The target is a CN hydrolase domain-containing protein from Helicobacter.

Target sequence: MTSKRRIYVLQLKRKKTLLDNLHNVLDFVNRCSKKSIICTSDLVLSGFALDDLERVADFSNQAIGEYLKVTQDKTLITSLIEKKDNRYFNSIKVISDGKIIYSQHKVKPFPLVCEADFMSFGSMDEVGFFDIQGIKCAVINCYELRFVEMWQKVRGAEIIFVIAQWDKERKQHFETLSQALALMNQCYVVASDCANMGASKASAIINPFGLVNQDGKKGVIYMEIDLSKVGEMRNFLKVGLED

Starting minibinder sequence: MDLDSDDPEVQKSIRKGMKELYEVLEKEGVLNISAKDAPDLLPEDKWKKLFRVAYKFAKKDPELKDLTHFEIKILLQELLKTVFEEAEKSGSGN

Predicted starting complex, target first:
């Protein structure tokens, strides 16, 4: 089994309609290589449009159906609006080999859009790890990147995904926290933002040594990562994460 | 409305919407910005009050009604930079 993986970050500019956004994501996912791991920004189809939630949640069900079809030989990490028990959640979905292998509700309400006025939230007990091709993974949803307790929950992952729509005025916060997360956990961090105006456009793939692969002008950032670098760093500076 | 548009008519509509938003925020008495405030350092509860007013206005305005919560936040943020600059001038003038 190779320690190398192809990672794609879809730093996309959202279009006006849910359907156009879905077609755009599907088109990119279909072009990604077999066995690749693909990460979108937070709420890539709807953005932070937290009104008309029933219609958006209904569309999420259609989108999941299409995601299952296009992930028969690859993995997609994304988020969408989900209706459950007459409540609406920002729900991370990890879809691999045509199956949903992990779901997680956003736990921390973002105050600057009054998210708690419109949405429901999960609990810290729902935050866990998932396995992609034998790789221990975790995911942090946008605002949650600022919370030490979230960092504690994801400690030990070999890849941590950060799915965001992050304000450009605090771009340095996103970049610094993402790089610190990689260094603190001695792991890869795959941070995804969108390309819309006002967003940081700071999507990056960060290795266990803190080297950053970033291009704010690209719609897709990709590289081949080498998971052996996780063990190399963890055995070089032993902070309790070594094998 | 596409905030990223280079279309002059779209930009004109954005400026008009921001002017109207300013007037609504002033009328609602939520623009209590001093020279010591910074747009990025407003207390959370004060920011939420501003956002709730901005959101309510935007959803009734034909120019702004299609904006997402994130885009409304960006507009509010840009508007408050102007208000902060004006408050700074007033605070230093007399």
């Amino acid at each position: 089994m190779t320690s190398k993986r192809r990672i794609y970050v879809l730093q996309l500019k959202r279009k006006k309609t849910l359907l156009d956004n879905l077609h755009n994501v599907l088109d990119f996912v279909n072009r990604c290589s077999k066995k690749s791991i693909i990460c979108t920004s937070d709420l890539v189809l709807s953005g932070f449009a937290l009104d008309d939630l029933e219609r958006v949640a209904d569309f999420s069900n259609q989108a999941i159906g299409e995601y299952l079809k296009v992930t028969q030989d690859k993995t997609l990490i994304t988020s969408l609006i989900e209706k459950k028990d007459n409540r609406y959640f920002n729900s991370i979905k990890v879809i691999s080999d045509g199956k949903i292998i992990y779901s997680q509700h956003k736990v921390k309400p973002f105050p600057l859009v009054c998210e708690a006025d419109f949405m429901s939230f999960g609990s810290m007990d729902e935050v866990g790890f998932f396995d992609i091709q034998g790789i221990k993974c975790a995911v942090i949803n946008c605002y949650e990147l600022r919370f030490v307790e979230m960092w504690q929950k994801v400690r030990g992952a070999e890849i941590i995904f950060v799915i965001a729509q992050w304000d450009k005025e605090r771009k340095q916060h996103f970049e610094t926290l993402s790089q610190a997360l990689a260094l603190m956990n001695q792991c890869y961090v795959v941070a995804s933002d969108c390309a819309n105006m006002g967003a940081s456009k700071a999507s990056a793939i960060i290795n266990p040594f803190g080297l950053v692969n970033q291009d704010g002008k690209k719609g897709v950032i990709y590289m081949e990562i080498d998971l052996s670098k996780v063990g190399e760093m963890r055995n070089f500076l032993k902070v309790g994460l070594e094998d | 409305m596409d905030l990223d548009s280079d279309d002059p008519e779209v930009q004109k509509s954005i400026r008009k919407g921001m002017k109207e938003l300013y007037e609504v925020l002033e009328k609602e008495g939520v623009l209590n910005i001093s020279a010591k405030d910074a747009p990025d350092l407003l207390p959370e509860d004060k920011w939420k009050k501003l956002f709730r007013v901005a959101y309510k206005f935007a959803k009734k305005d034909p120019e702004l009604k299609d904006l997402t919560h994130f885009e409304i936040k960006i507009l509010l943020q840009e508007l408050l930079k102007t208000v902060f600059e004006e408050a700074e001038k007033s605070g230093s003038g007399n």

All structures and binding outcomes described here are computed, not measured.

## Step 1: H69P/Q77I

H69P/Q77I, in binder helix 3, greatly reduces predicted binding relative to the starting design, which remains the parent. H69 hydrogen-bonds to the backbone of target F48 and L50; proline, which has no backbone NH, loses these bonds. Isoleucine likewise cannot keep the hydrogen bonds from Q77 to target D167 and R170. Either loss could be responsible.

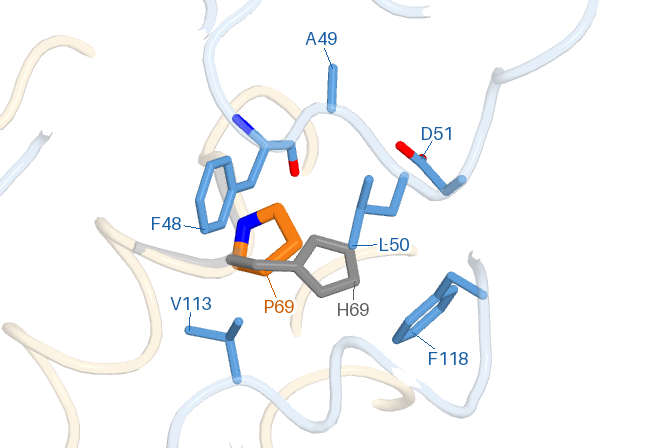
H69P near target F48, L50 and V113, with the old side chain gray, the new one orange and target residues blue. Here and below, any dashes link polar atoms that lie close in one sampled model; some don't hold up in repeat predictions, and the text doesn't count them.

## Step 2: D4E/F70V

With D4E/F70V, predicted binding is essentially unchanged, and the parent stays. Binder loop residue 4 keeps its salt bridge to target K13. In helix 3, F70 lies against target Q165, W166, D167, G198 and A199, whereas the smaller valine touches target F48 and Q165, apparently an acceptable exchange.

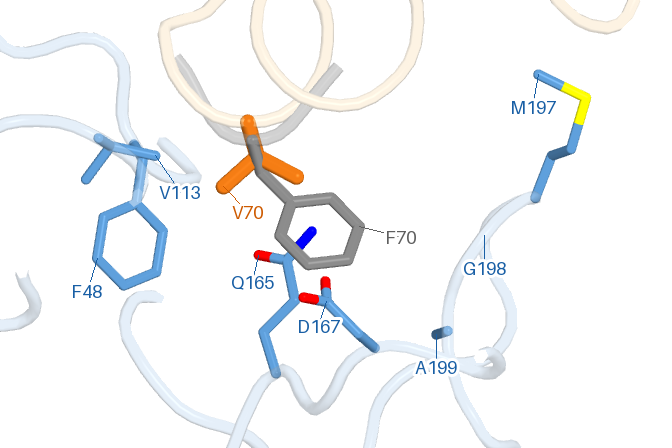
F70V with target F48, Q165, D167 and G198.

## Step 3: R52K/F70Q

R52K/F70Q sharply reduces predicted binding and is discarded. No reliable complex is modelled, so new contacts cannot be assessed. In the parent, R52 of helix 2 pairs with target D167's fellow acidic residue D117. Lysine preserves the positive charge, making polar glutamine at the hydrophobic position 70 the likelier cause.

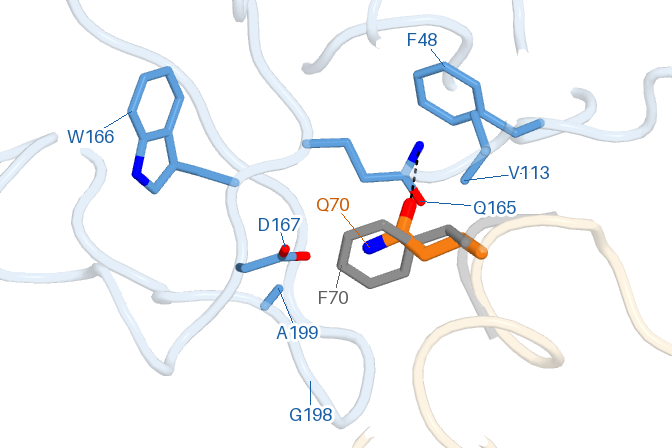
F70Q with target Q165, W166 and D167.

## Step 4: L3F/D4A

L3F/D4A leaves predicted binding about the same and is not kept. Either hydrophobic side chain at binder position 3 rests on target M197. Alanine gives up D4's contacts with target K13 and M197, suggesting that they matter little in this parent.

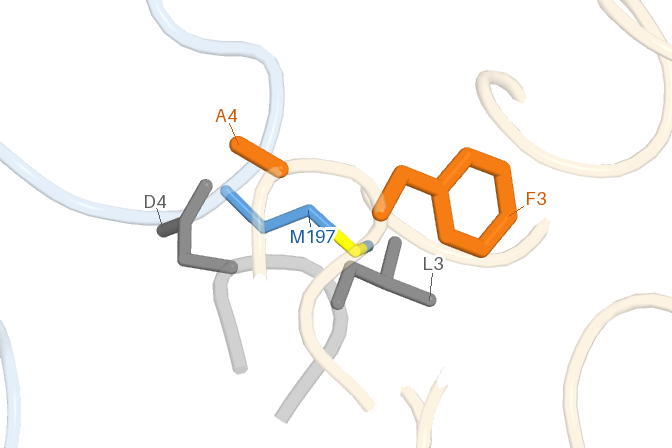
L3F/D4A near target M197, with the old binder overlaid on the new pose.

## Step 5: H69N/K73Q

Predicted binding is effectively unchanged by H69N/K73Q, so the parent stands. N69 retains the main-chain hydrogen bond to target F48 and also bonds to the backbone of target V113. Q73 still lies against target L112 and V113, and replaces lysine's salt bridge to target D167 with a hydrogen bond.

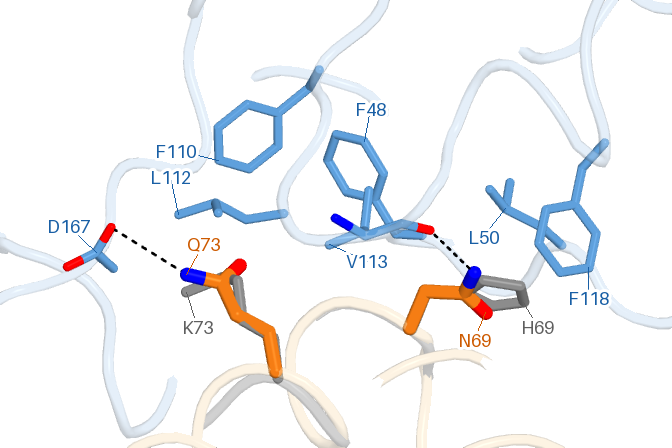
H69N/K73Q with target F48, L112, V113 and D167.

## Step 6: K48R/Q77N

K48R/Q77N reduces predicted binding and is dropped. In helix 2, R48 keeps contact with target C114 but not P111. N77, shorter than glutamine, no longer hydrogen-bonds to target D167 and R170, so polarity without reach may be insufficient.

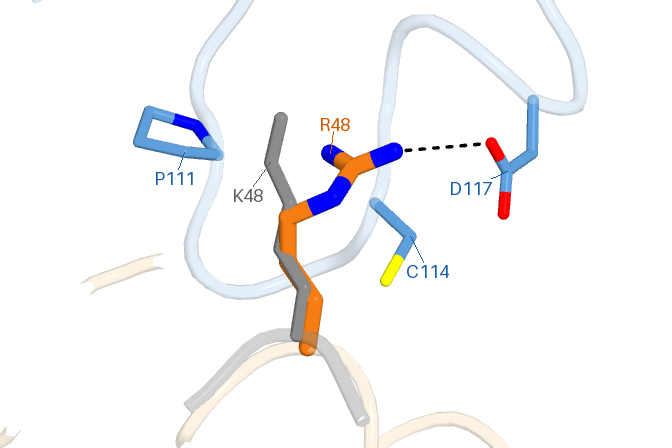
K48R with target P111, C114 and D117.

## Step 7: F51Y/K59R

Predicted binding falls with F51Y/K59R, and neither mutation is retained. On helix 2, Y51 still meets target V113 and C114, and R59 still pairs with target D51. The contacts offer no clear explanation, although a hydroxyl may be costly in a nonpolar patch.

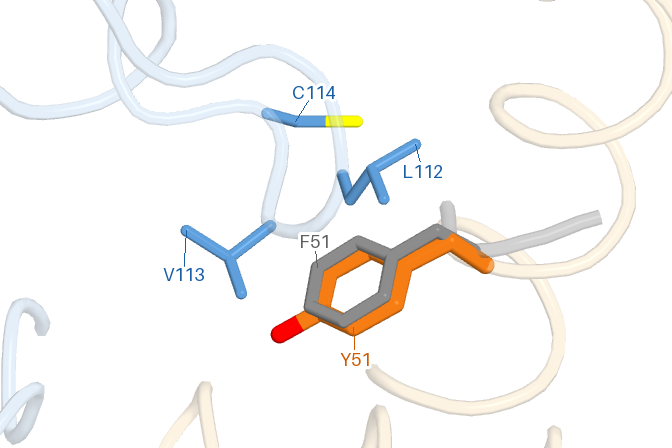
F51Y with target L112, V113 and C114.

## Step 8: D40N/H69A

D40N/H69A improves predicted binding and becomes the parent. In a binder loop, D40 pairs with target R170 but sits near the like-charged target E169; neutral N40 hydrogen-bonds to that glutamate instead. A69 keeps the main-chain bond to target F48, while binder Y55 gains bonds to the backbone of target L50 and D51. Relieved repulsion, extra room for Y55, or both may account for the gain.

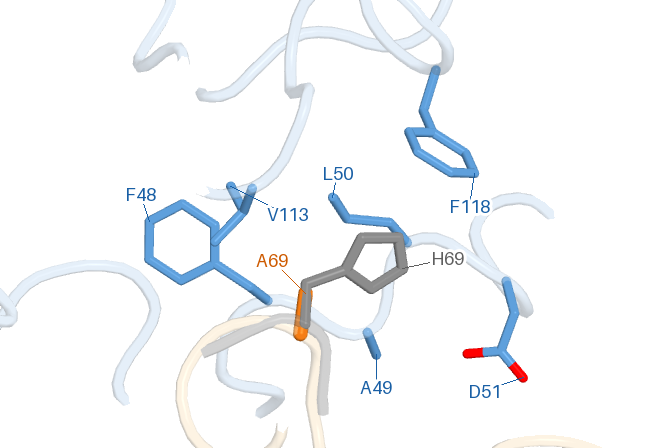
H69A with target F48, L50, D51 and V113.

## Step 9: E44H/T68D

With E44H/T68D, predicted binding is improved, and both mutations carry forward into the parent. Position 44 in helix 2 touches target P111 before and after. D68, just ahead of helix 3, adds a salt bridge to target R14 and a hydrogen bond to the target F48 backbone, while binder E71 switches from target R14 to N196. These contacts suggest T68D contributes, though it is not tested alone.

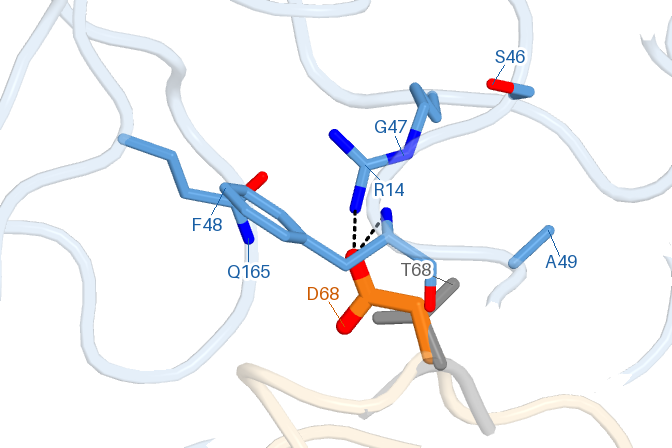
T68D with target R14, G47 and F48.

## Step 10: D2N/D4A

D2N/D4A reduces predicted binding against the new parent and is rejected. The binder's N-terminal loop loses salt bridges from D2 to target K13 and from D4 to target K168. Since D4A was tolerated in step 4, the cost may reflect D2N, the combined loss of charge or the altered parent.

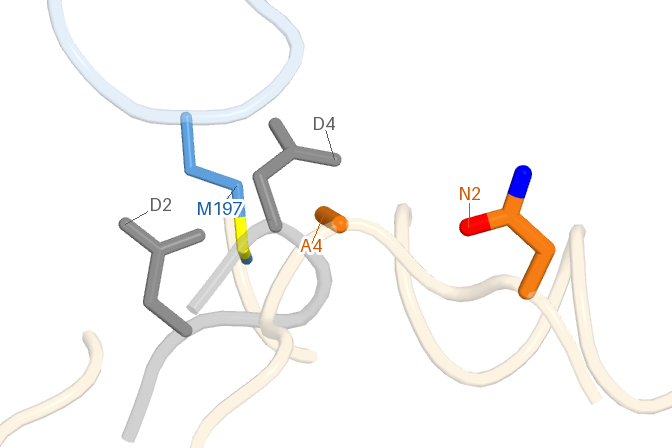
D2N/D4A near target M197, with the old binder overlaid on the new pose.

## Step 11: A69P/K73Q

For A69P/K73Q, predicted binding is reduced, and the parent is kept. P69 preserves packing against target F48, L50 and V113 but loses the main-chain hydrogen bond. Q73 hydrogen-bonds to target D167 as in step 5, where it was tolerated, so proline is the more probable cause.

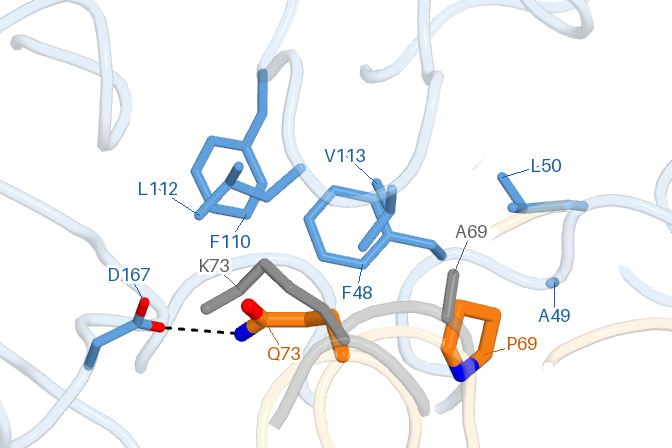
A69P/K73Q with target F48, L50, V113 and D167.

## Step 12: L3F/V10I

L3F/V10I lowers predicted binding and is set aside. F3 still rests on target M197, and position 10 in helix 1 makes no lasting target contact in either form. Binder D4 loses its salt bridge to target K168, but the contacts otherwise explain little.

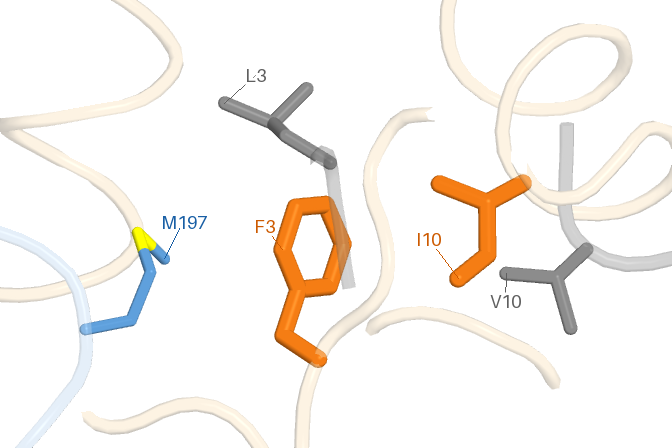
L3F/V10I and target M197, with the old binder overlaid on the new pose.

## Step 13: K48R/K73Q

K48R/K73Q leaves predicted binding roughly unchanged and is not adopted. R48 trades contact with target P111 for a salt bridge to target D117. Position 73 loses target F110 and D167 but stays against L112 and V113. Its charge may be dispensable, or the new salt bridge may compensate.

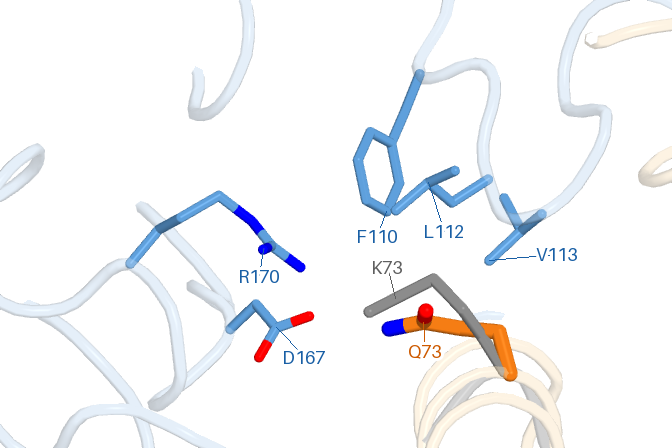
K73Q with target F110, L112, V113 and D167.

## Step 14: D4A/Q77V

Predicted binding is reduced by D4A/Q77V, so the parent remains. A4 cannot pair with target K168, and V77 only grazes target E169, without glutamine's bonds to target D167 and R170. Steps 1 and 6 lose the same bonds, which suggests that they matter.

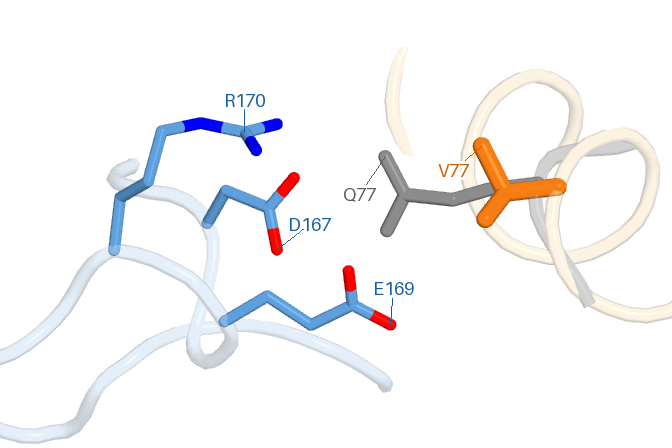
Q77V with target D167, E169 and R170.

## Step 15: S5V/K73Q

S5V/K73Q gives reduced predicted binding and is discarded. Binder position 5 has no stable target contact before or after, yet its neighbours L3 and D4 lose target M197 and K168, respectively. Q73 makes the same contacts as in step 13. A disturbed loop or an uncompensated loss of the K73 salt bridge could be responsible.

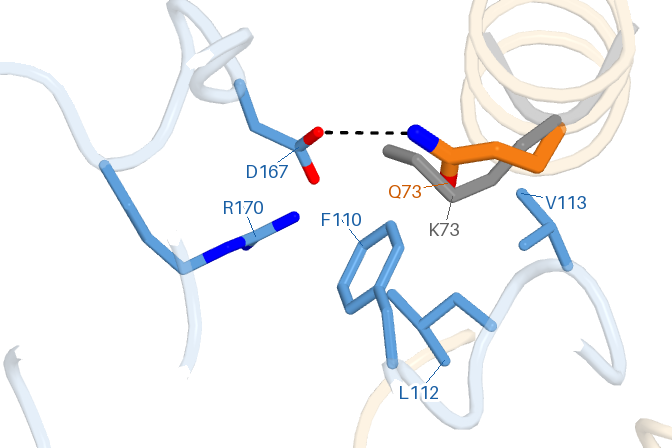
K73Q with target L112, V113, D167 and R170.

## Step 16: A69N/Q77I

With A69N/Q77I, predicted binding declines, and the parent stays. I77 lies against target E169 but cannot hydrogen-bond to target D167 or R170. N69 holds the main-chain bond to target F48, while binder Y55 loses its contacts with target L50, perhaps through crowding. Both changes may contribute.

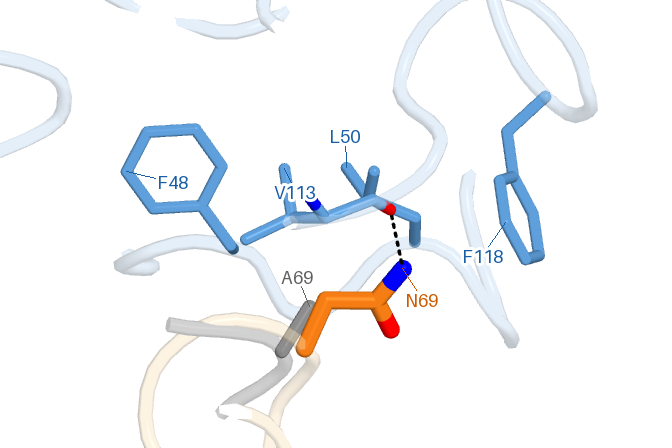
A69N with target F48, L50, V113 and F118.

## Step 17: D68E/E71A

D68E/E71A reduces predicted binding and is not carried forward. E68 retains aspartate's contacts and adds a hydrogen bond to target Q165. In helix 3, A71 loses the bond to target N196 and only brushes target M197, which binder L75 also releases. These losses seem the likelier cause.

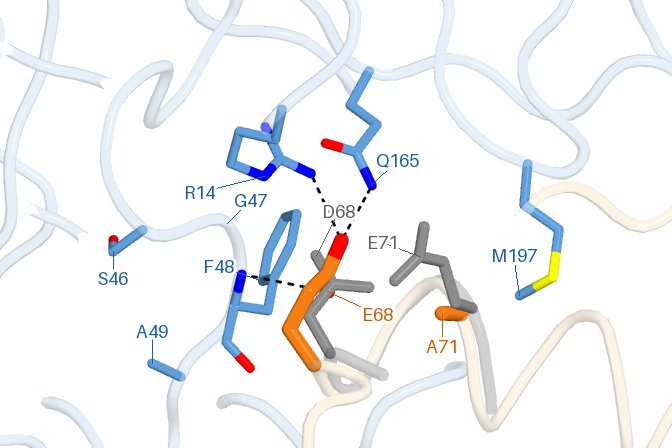
D68E/E71A with target R14, F48, Q165 and M197.

## Step 18: W47Q/F51Y

Under W47Q/F51Y, predicted binding is reduced, and the parent is retained. In helix 2, Q47 still touches target L112 but lacks tryptophan's hydrogen bond to its backbone. Y51 shifts from target C114 toward L112. Losing the large indole may be costly, and F51Y, also present in step 7, may share the blame.

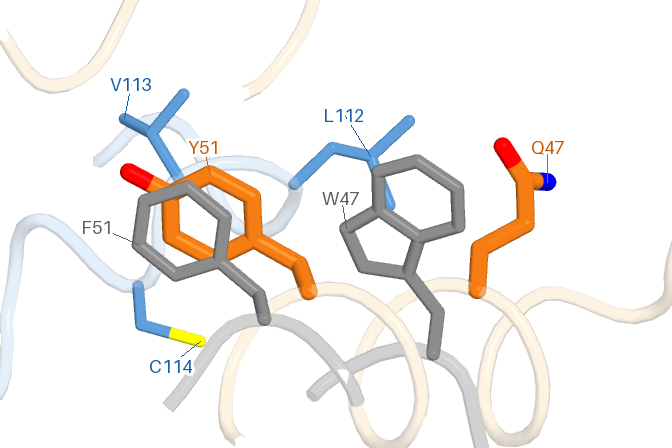
W47Q/F51Y with target L112, V113 and C114.

## Final design and target preferences

The best design is the step 9 parent, D40N/E44H/T68D/H69A, with improved predicted binding over the start and a confidently modelled interface.

Final sequence: MDLDSDDPEVQKSIRKGMKELYEVLEKEGVLNISAKDAPNLLPHDKWKKLFRVAYKFAKKDPELKDLDAFEIKILLQELLKTVFEEAEKSGSGN

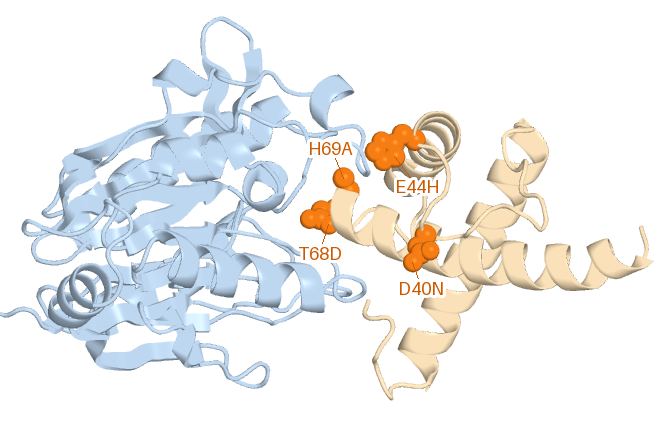
The final complex, with the target pale blue, the binder pale orange and side chains that differ from the start as orange spheres.

Because mutations come in pairs, preferences at single positions are inferences. Around binder helix 3, the predictions favor aspartate at 68 facing target R14, a small residue at 69 whose backbone bonds to target F48, and a hydrophobic residue at 70. They also favor glutamate at 71 beside target N196 and glutamine at 77 reaching target D167 and R170. Position 73 sometimes accepts glutamine in place of lysine.

On helix 2, the predictions favor W47 and F51 against target L112 to C114, and Y55 against target L50 and D51. A neutral amide at binder position 40 appears to suit target E169, as an acidic N-terminal loop suits target K13 and K168.

The changes to avoid are proline at 69, glutamine at 70, tyrosine at 51, and shorter or nonpolar residues at 77, each of which appears only in designs with reduced predicted binding.